# Reading a nanobody's interface with a HEAT repeat protein

The target is a PBS lyase HEAT domain repeat-containing protein from cyanobacteria, or possibly one domain of it. The site is mostly helical and mixes aromatic, polar and charged side chains. The binder is a nanobody with three binding loops, CDR1, CDR2 and CDR3.

Target sequence: MNVNALPIDPSDRYIFLTDLWDEPWTAENAEVIRYSLFHDSEPSICSLCPQILSSWGDRSCDTRNAFLRYIEAPFDFRVLNEVLTASGALGFGDNEMVNAIATHICSTEYCVPLNVIDALNQLNNPTPTVLDALERATTIPNSYYADEMIRRTAAETLGKLRAKL

Starting nanobody: QVQLQESGGGLVQPGGSLRLSCAASGDIIFPISTGWYRQAPGHQRELVAVKYPGGPPEYTESVKGRFTISRDNARKMVYLQMNSLKPEDTAVYYCNALSREWGDYPYIDYDYWGQGTQVTVSS

Backbone model:
């Protein structure tokens, strides 16, 4: 299967990708999914891609590197949220990865700080950058969305990760 | 606007077969799941079959081995093949899609239902 076979219509592309999701993982199909993450015009289709890769258990270097690339230069915050969730589920917790995830901890985008904290909690790697980011989130100023929950979950995660040291 | 329309119901003798079809129209981009429910007179609506992407279909115990849910991607159709029908299968059958709305957060998941199609298995 190759990327030139992707349907023009978004509904057909979504169906095409969910059909791939029902198939066993193959390197060729995973390449189509990683391509779609970056090149599809529809955020709803891009956001499917981390879910499929996570569901397949694709812990390959190619998937880890694709997720790192997205985290470093996200196109859409809703897709970033799915990449963060999948990174946690797949265990992409090396220093470079968790440090990149931590850069989003003070985002004003909907749910991004909460999904960062959840990923960092799950990956459980207390680098100095991660601990510093969590500490900053414990004092995040008032915002229109969820500021008390962000401060509380950051404090809980910070305590957990410090205890690991 | 999303609409689901069932077809294929009818009267059948015990041991017979029917195939129900469900067509979706409007702006439904993607269901998180698609499925079939049924409601017999005097009973609550119950799950018959459901399909999530990435896993096998799930069936209520009383229909396992007799009913099969499937999808035709070219026609954007969902089917329920019902074999070895019994009088206990008599019910109104409903097509269902659970869909996630992409514009809101937290995401709102919407259930979409068809009008129902009657299946009657004569005793």
């Amino acid at each position: 299967m190759n990327v030139n076979a992707l349907p023009i219509d978004p509904s057909d592309r979504y169906i095409f990708l969910t059909d791939l999701w029902d198939e066993p993982w193959t390197a060729e199909n995973a390449e189509v999914i990683r391509y779609s993450l970056f090149h599809d015009s529809e955020p709803s289709i891009c956001s499917l891609c981390p879910q499929i890769l996570s569901s397949w258990g694709d812990r390959s270097c190619d998937t880890r590197n694709a997720f790192l690339r997205y985290i470093e230069a996200p196109f859409d915050f809703r897709v970033l949220n799915e990449v963060l969730t999948a990174s946690g589920a797949l265990g992409f917790g090396d220093n470079e990865m968790v440090n990149a995830i931590a850069t989003h901890i003070c985002s004003t985008e909907y749910c991004v700080p909460l999904n960062v904290i959840d990923a960092l909690n799950q990956l459980n790697n207390p680098t100095p950058t991660v601990l510093d980011a969590l500490e900053r989130a414990t004092t995040i100023p008032n915002s229109y969305y969820a500021d008390e929950m962000i401060r509380r979950t950051a404090a809980e995660t910070l305590g957990k990760l410090r205890a690991k040291l | 606007q999303v609409q689901l329309q069932e077809s294929g119901g009818g009267l059948v003798q015990p041991g017979g077969s029917l195939r129900l079809s469900c067509a979706a129209s409007g702006d439904i981009i993607f269901p998180i799941s698609t499925g079939w429910y049924r409601q017999a007179p005097g009973h609550q609506r119950e799950l018959v079959a459901v399909k999530y992407p990435g896993g096998p279909p799930e069936y209520t115990e009383s229909v396992k081995g007799r009913f099969t849910i499937s999808r035709d991607n070219a026609r954007k159709m969902v089917y329920l093949q019902m074999n070895s029908l019994k009088p206990e299968d008599t019910a109104v059958y409903y097509c269902n899609a659970l869909s996630r709305e992409w514009g809101d957060y937290p995401y709102i998941d919407y259930d979409y239902w068809g009008q129902g199609t009657q299946v009657t298995v004569s005793s």

Residues are numbered sequentially along each chain, without an antibody numbering scheme. All structures and effects here come from computer predictions, and none has been confirmed by experiment. Each mutant is made from, and compared with, the best design so far, called the parent sequence.

## 1. What does G54T do in CDR2?

The binder's G54 hydrogen-bonds through its backbone to target D22. The replacement is predicted to diminish binding greatly, and the parent sequence stays. No reliable complex emerges, perhaps because branched threonine needs more room than glycine or cannot adopt the same backbone shape.

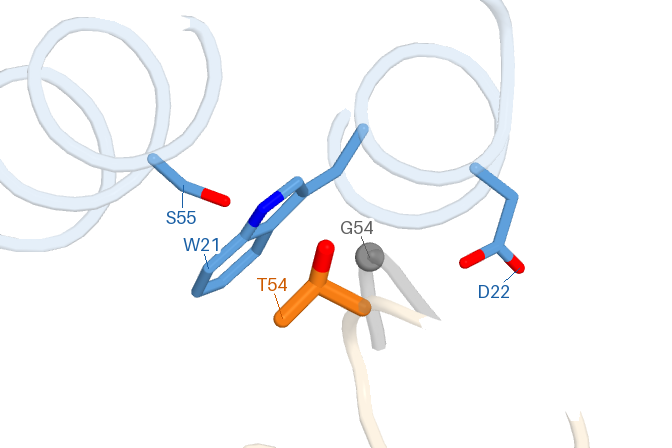
G54T laid onto the parent's pose near target W21, D22 and S55, with the old side chain gray, the new one orange and target residues blue. These views use one predicted model apiece and draw its polar contacts as dashes; the text follows the consensus of the predictions, so the two can differ.

## 2. How do F30V and P106I fare together?

In CDR1, F30 rests against target Y14, while in CDR3, P106 lies against target Y110. This mutant is a poorer predicted binder and is set aside. V30 reaches target S11 as well as Y14, but I106 finds no lasting contact. Losing proline's packing and stiffness may matter, though either replacement could be responsible.

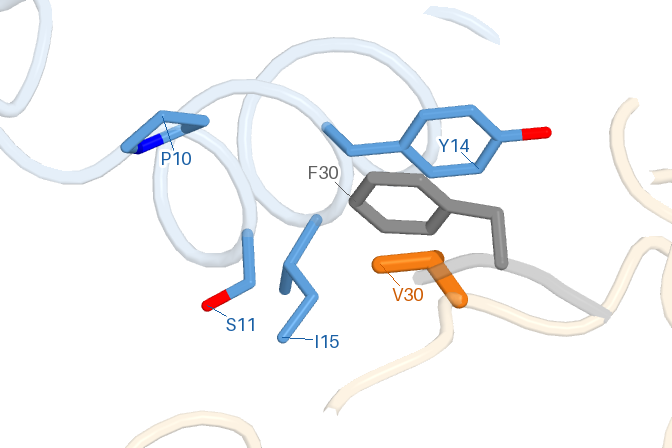
F30V beside target P10, S11, Y14 and I15.

## 3. What follows from W102Q in CDR3?

The binder's W102 packs against target S44, S47 and R78. With glutamine there, the modelled interaction gets weaker, so tryptophan stays. Q102 only grazes S44, although the binder's G103 gains a backbone hydrogen bond to R78. A broad ring probably covers this patch in a way that a slim polar side chain cannot.

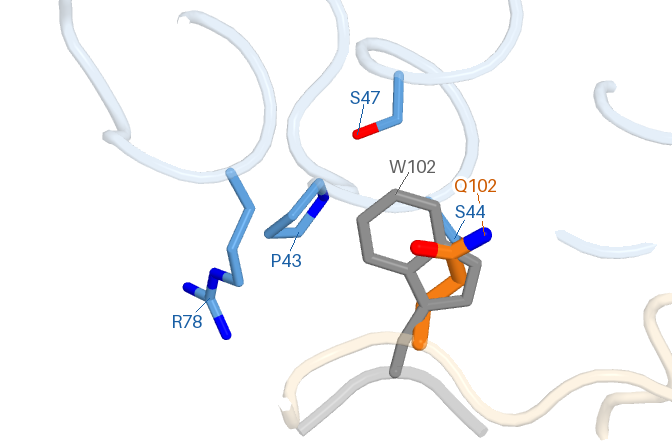
W102Q with target P43, S44, S47 and R78.

## 4. What comes of combining F30G, P31M and G55K?

In CDR1, F30 packs against target Y14 and P31 brushes it, while G55 in CDR2 just reaches target D22. The trio is predicted to boost binding, and this mutant becomes the parent sequence.

G30 and K55 make only faint contact, but M31 forms a backbone hydrogen bond to Y14. The binder's I28 now packs against target I15, and its I29 against target P10 and S11. Adding glycine and removing proline may let CDR1 settle along the helix, though no single replacement can be credited.

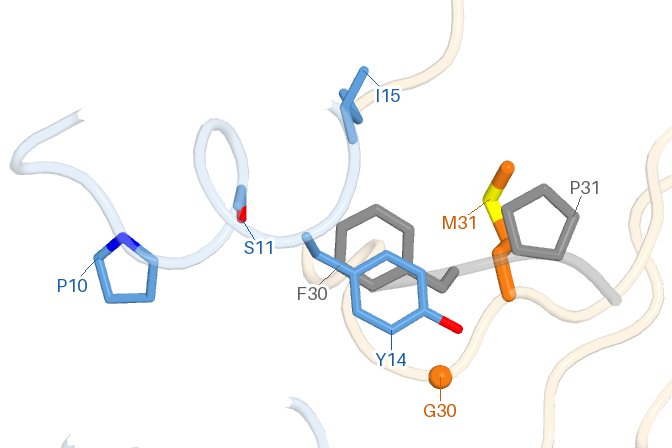
F30G and P31M near target P10, S11, Y14 and I15.

## 5. Where do P53L, D104E and Y105F lead?

In CDR2, P53 sits against target T18 and W21. In CDR3, D104 skims target R78, while Y105 packs against target F77, R78, Y110 and C111 and hydrogen-bonds to N81. Predicted binding is weaker, and none of the three is kept.

L53 holds proline's partners, E104 has no consistent contact, and F105 retains only F77 and Y110. The missing tyrosine hydroxyl plausibly costs the bond to N81, but the other replacements may share in the decline.

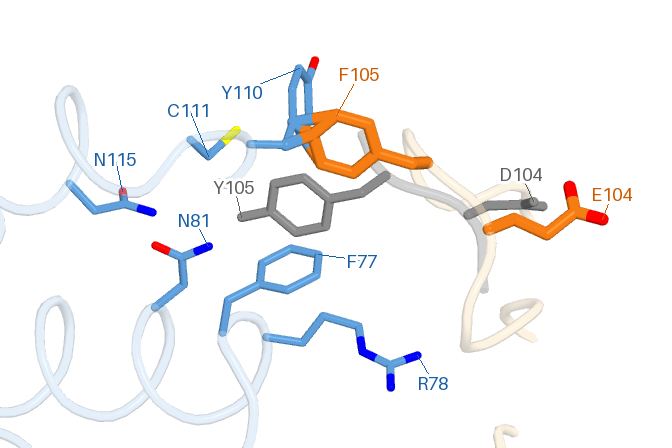
Y105F and D104E with target F77, R78, N81, Y110, C111 and N115.

## 6. What happens with I32Y and G54F?

I32 in CDR1 lightly touches target Y14, and G54 makes its backbone bond to target D22. The mutant is expected to be a much weaker binder and is dropped. Its position on the target is uncertain. Given mutant 1, the ring at 54 is the likelier cause, although Y32 may contribute.

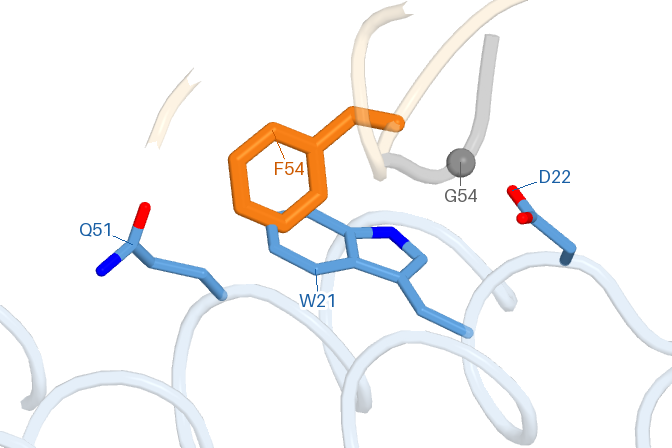
G54F laid onto the parent's pose near target W21, D22 and Q51.

## 7. What is the effect of Y52V with G103R?

Y52 in CDR2 has only marginal contact with target D22, and G103 in CDR3 makes a backbone hydrogen bond to target R78. The pair gives a better predicted binder, so both replacements enter the parent sequence.

V52 remains marginal, R103 merely brushes R78 without the bond, and the binder's Y107 stops packing against R78. These contacts do not explain the gain, and neither replacement is tested alone.

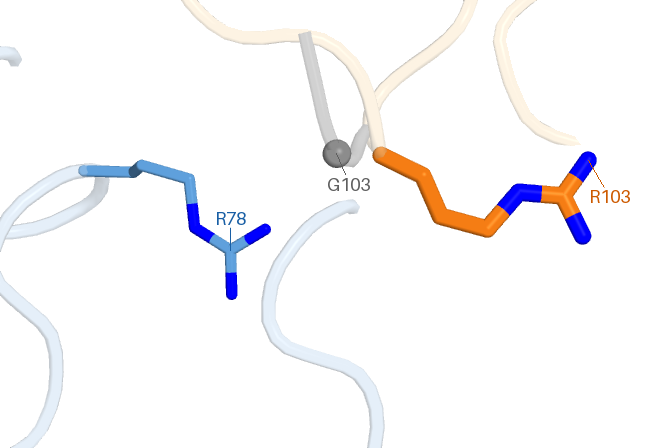
G103R beside target R78.

## 8. How does the nanobody respond to G54L?

G54 still offers its backbone to target D22. With leucine in its place, the modelled interaction gets far weaker, and glycine stays. No trustworthy pose is found. Leucine lacks threonine's branch next to the backbone, so that feature alone seems unlikely to explain the trouble at this position.

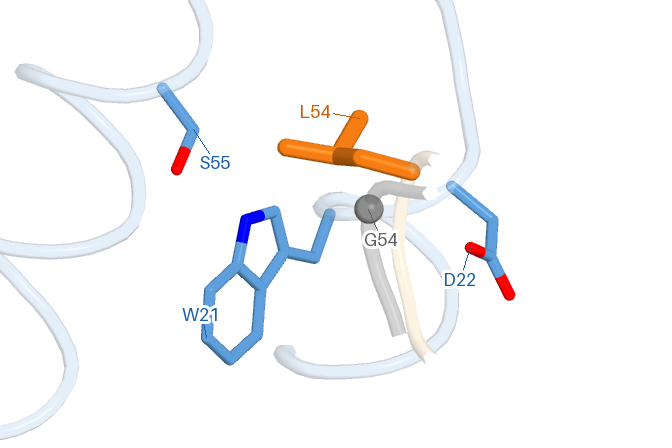
G54L near target W21, D22 and S55.

## 9. What about K55R?

K55 in CDR2 lies at the fringe of the interface, scarcely meeting target D22. Predicted binding is essentially unchanged, and the parent sequence keeps lysine. Arginine makes the same faint contact, which suggests that the shape of the positive side chain matters little here.

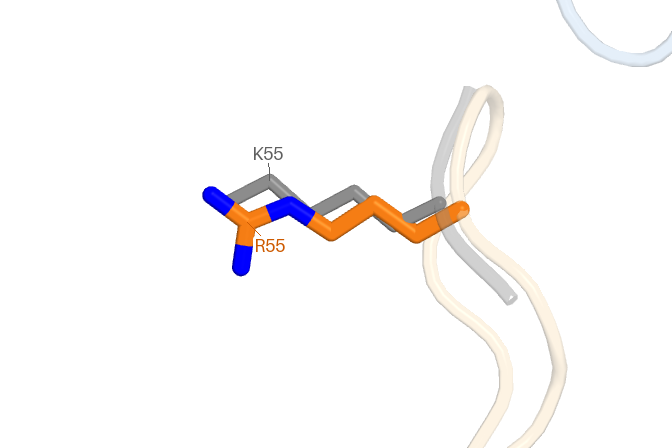
K55R, with no target residue close enough to be drawn.

## 10. What does G54N bring?

This replacement puts a small polar side chain on the residue whose backbone bonds to target D22. Predicted binding is much weaker, and the mutant is discarded.

N54 keeps that bond and packs against target W21, and the binder's Y105 adds packing against target N81. However, the binder's P53 loses its packing on target T18, and framework R71 loses its hydrogen bond to the T18 backbone. A side chain at 54 may nudge its neighbors off the helix even when the D22 bond survives.

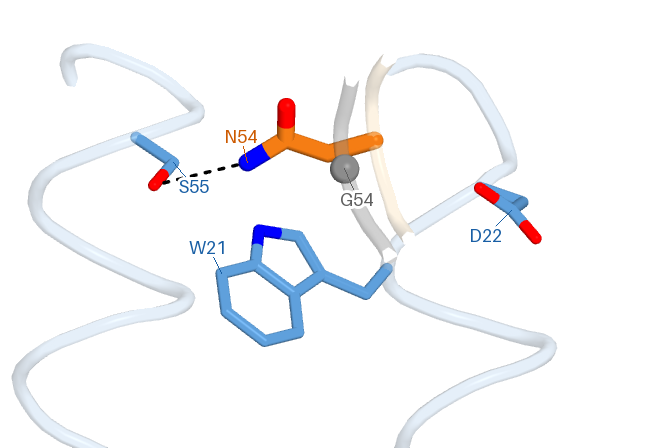
G54N with target W21, D22 and S55.

## 11. How do G30S, G54N and Y105T act together?

The binder's G30 grazes target Y14, G54 bonds to target D22, and Y105 spans the target patch of F77, R78, N81, Y110 and C111. This is a far poorer predicted binder, and the parent sequence stands. No dependable complex is obtained. G54N is already costly alone, so little can be concluded about the other two replacements.

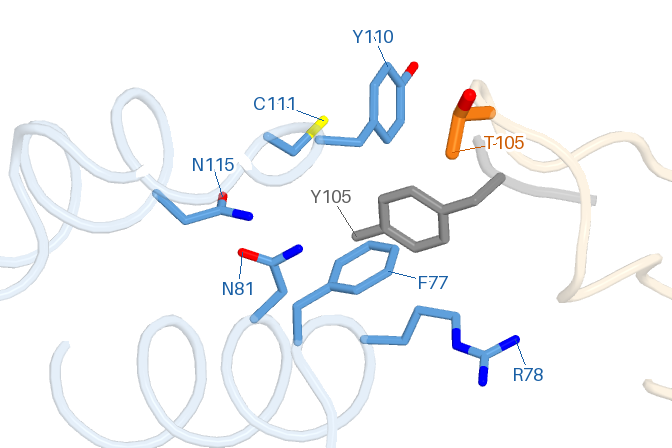
Y105T with target F77, R78, N81, Y110, C111 and N115.

## 12. What changes with I28M?

I28 in CDR1 packs against target S11 and I15. The mutant is expected to be a stronger binder and takes over as the parent sequence.

M28 keeps both contacts and adds a backbone hydrogen bond to S11, while framework N73 gains a hydrogen bond to the backbone of I15. Methionine is hydrophobic but unbranched and flexible, which may let the loop and nearby framework sit more snugly on the helix.

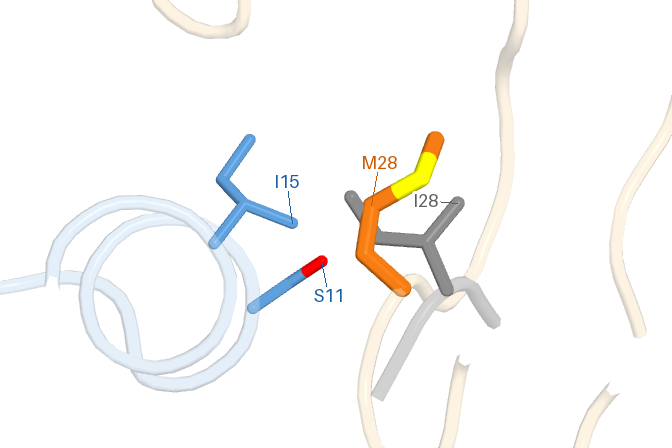
I28M beside target S11 and I15.

## 13. What results from I29F and G54H?

I29 in CDR1 lies against target P10 and Y14, and G54 holds its backbone bond to target D22. Together the replacements are predicted to diminish binding sharply, and neither is retained. The complex cannot be placed with confidence. Histidine fits the pattern of other side chains at 54, which probably masks whatever F29 does.

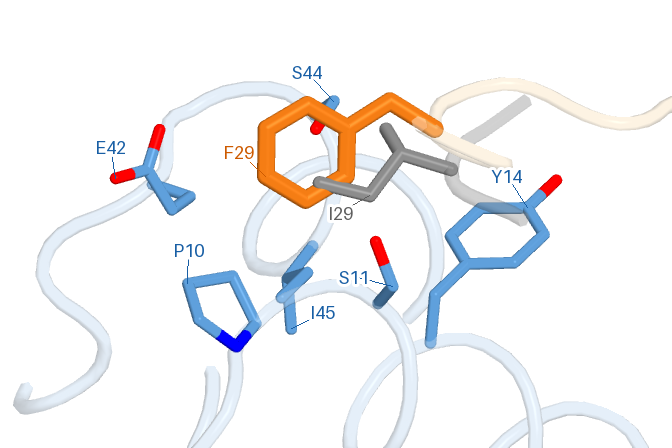
I29F near target P10, S11, Y14, E42, S44 and I45.

## 14. What difference does K51R make?

K51 in CDR2 forms a salt bridge with target D22. The modelled interaction gets weaker with arginine, so lysine remains. R51 still makes the salt bridge, and the contacts offer no clear explanation. Its bulkier charged tip may fit less comfortably beside the acid.

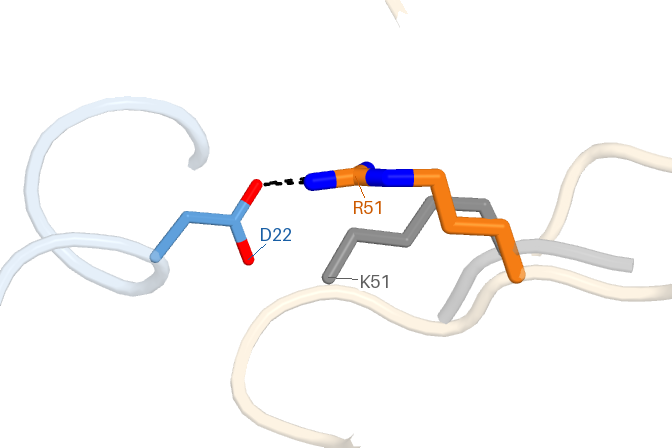
K51R with target D22.

## 15. How does CDR1 respond to G26L and G30D?

The binder's G26 only skims target S11, as G30 does target Y14. The mutant is expected to be a far weaker binder and is not carried forward.

Neither new residue holds a contact, and the binder's M28 loses both its bond and its packing with S11. The binder's I29 gains packing on target I45, framework K76 bonds to S11, and framework R71 shifts its bond away from the target T18 backbone to the side chain. One or both glycines may be needed to shape the loop.

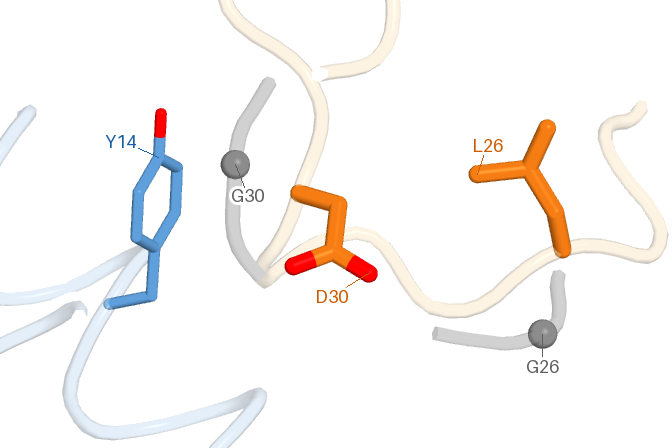
G30D and G26L near target Y14.

## 16. What do D27S and G30V produce?

In CDR1, D27 has slight contact with target S11, and G30 with target Y14. Predicted binding is much weaker, leaving the parent sequence in place.

S27 has no stable partner. V30 packs against Y14, and the binder's R71 and Y107 gain contacts with target T18 and R78, respectively. Yet the binder's M28 loses packing on target S11 and I15, and its I29 leaves target P10. Filling position 30 may displace these neighbors, although D27S could also be responsible.

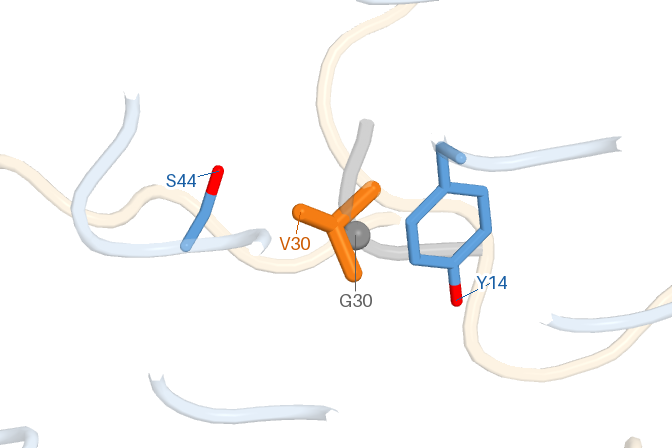
G30V beside target Y14 and S44.

## 17. What happens under M31D, K51Q and K55S?

The binder's M31 makes a backbone bond to target Y14, K51 pairs with target D22, and K55 sits at that acid's edge. The result is a much poorer predicted binder and is set aside. No convincing pose is found. Removing two positive charges and adding a negative one probably suits this acidic stretch badly, though the separate effects are unknown.

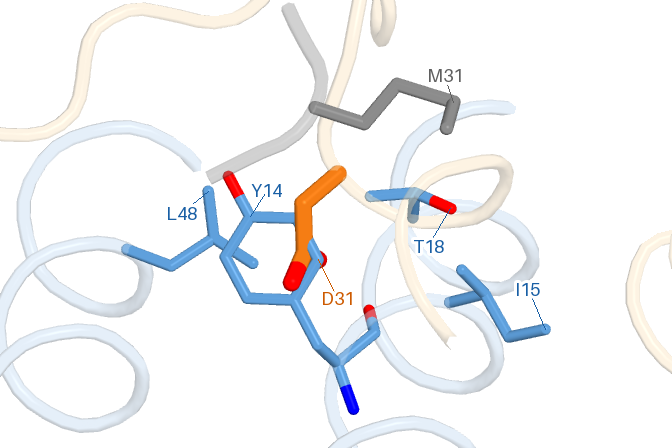
M31D laid onto the parent's pose near target Y14, I15, T18 and L48.

## Which design comes out best?

Mutant 12 carries I28M, F30G, P31M, Y52V, G55K and G103R. It is a far better predicted binder than the starting nanobody, and its interface is modelled with confidence.

Final sequence: QVQLQESGGGLVQPGGSLRLSCAASGDMIGMISTGWYRQAPGHQRELVAVKVPGKPPEYTESVKGRFTISRDNARKMVYLQMNSLKPEDTAVYYCNALSREWRDYPYIDYDYWGQGTQVTVSS

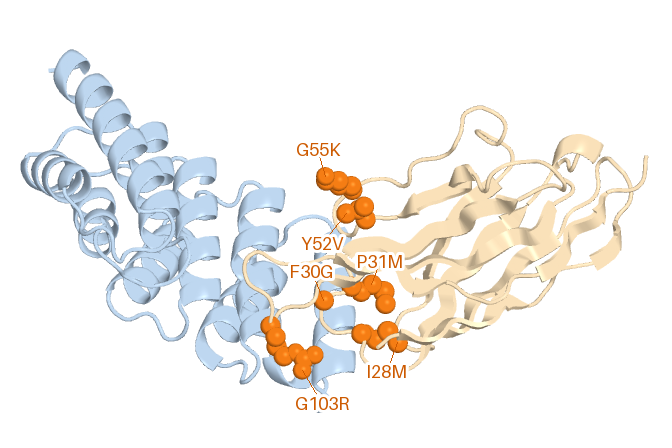
The whole final complex, with the target pale blue, the binder pale orange and side chains that differ from the start as orange spheres.

## What does this target want from a binder?

Along target P10, S11, Y14 and I15, the predictions favor hydrophobic side chains at binder positions 28 and 29, with backbone hydrogen bonds from M28 and M31. Methionine is preferred to isoleucine at 28. Glycine at 30 seems to suit this loop, though it is never tested alone.

The target's acids are met by positive partners: binder K51 pairs with D22, framework R71 with D19 and D22, and framework K76 with D12. Framework N73 adds hydrogen bonds to target I15, T18 and D19, while binder P53 packs against target T18 and W21. In CDR3, the predictions favor large aromatics, with W102 against target S44 and R78, and Y105 across the patch from target F77 to C111, bonding to N81.

Above all, the predictions argue against any side chain at binder position 54. They also disfavor arginine at 51 and glutamine at 102 and, less certainly, added bulk at the CDR1 glycines or a loss of positive charge near target D22.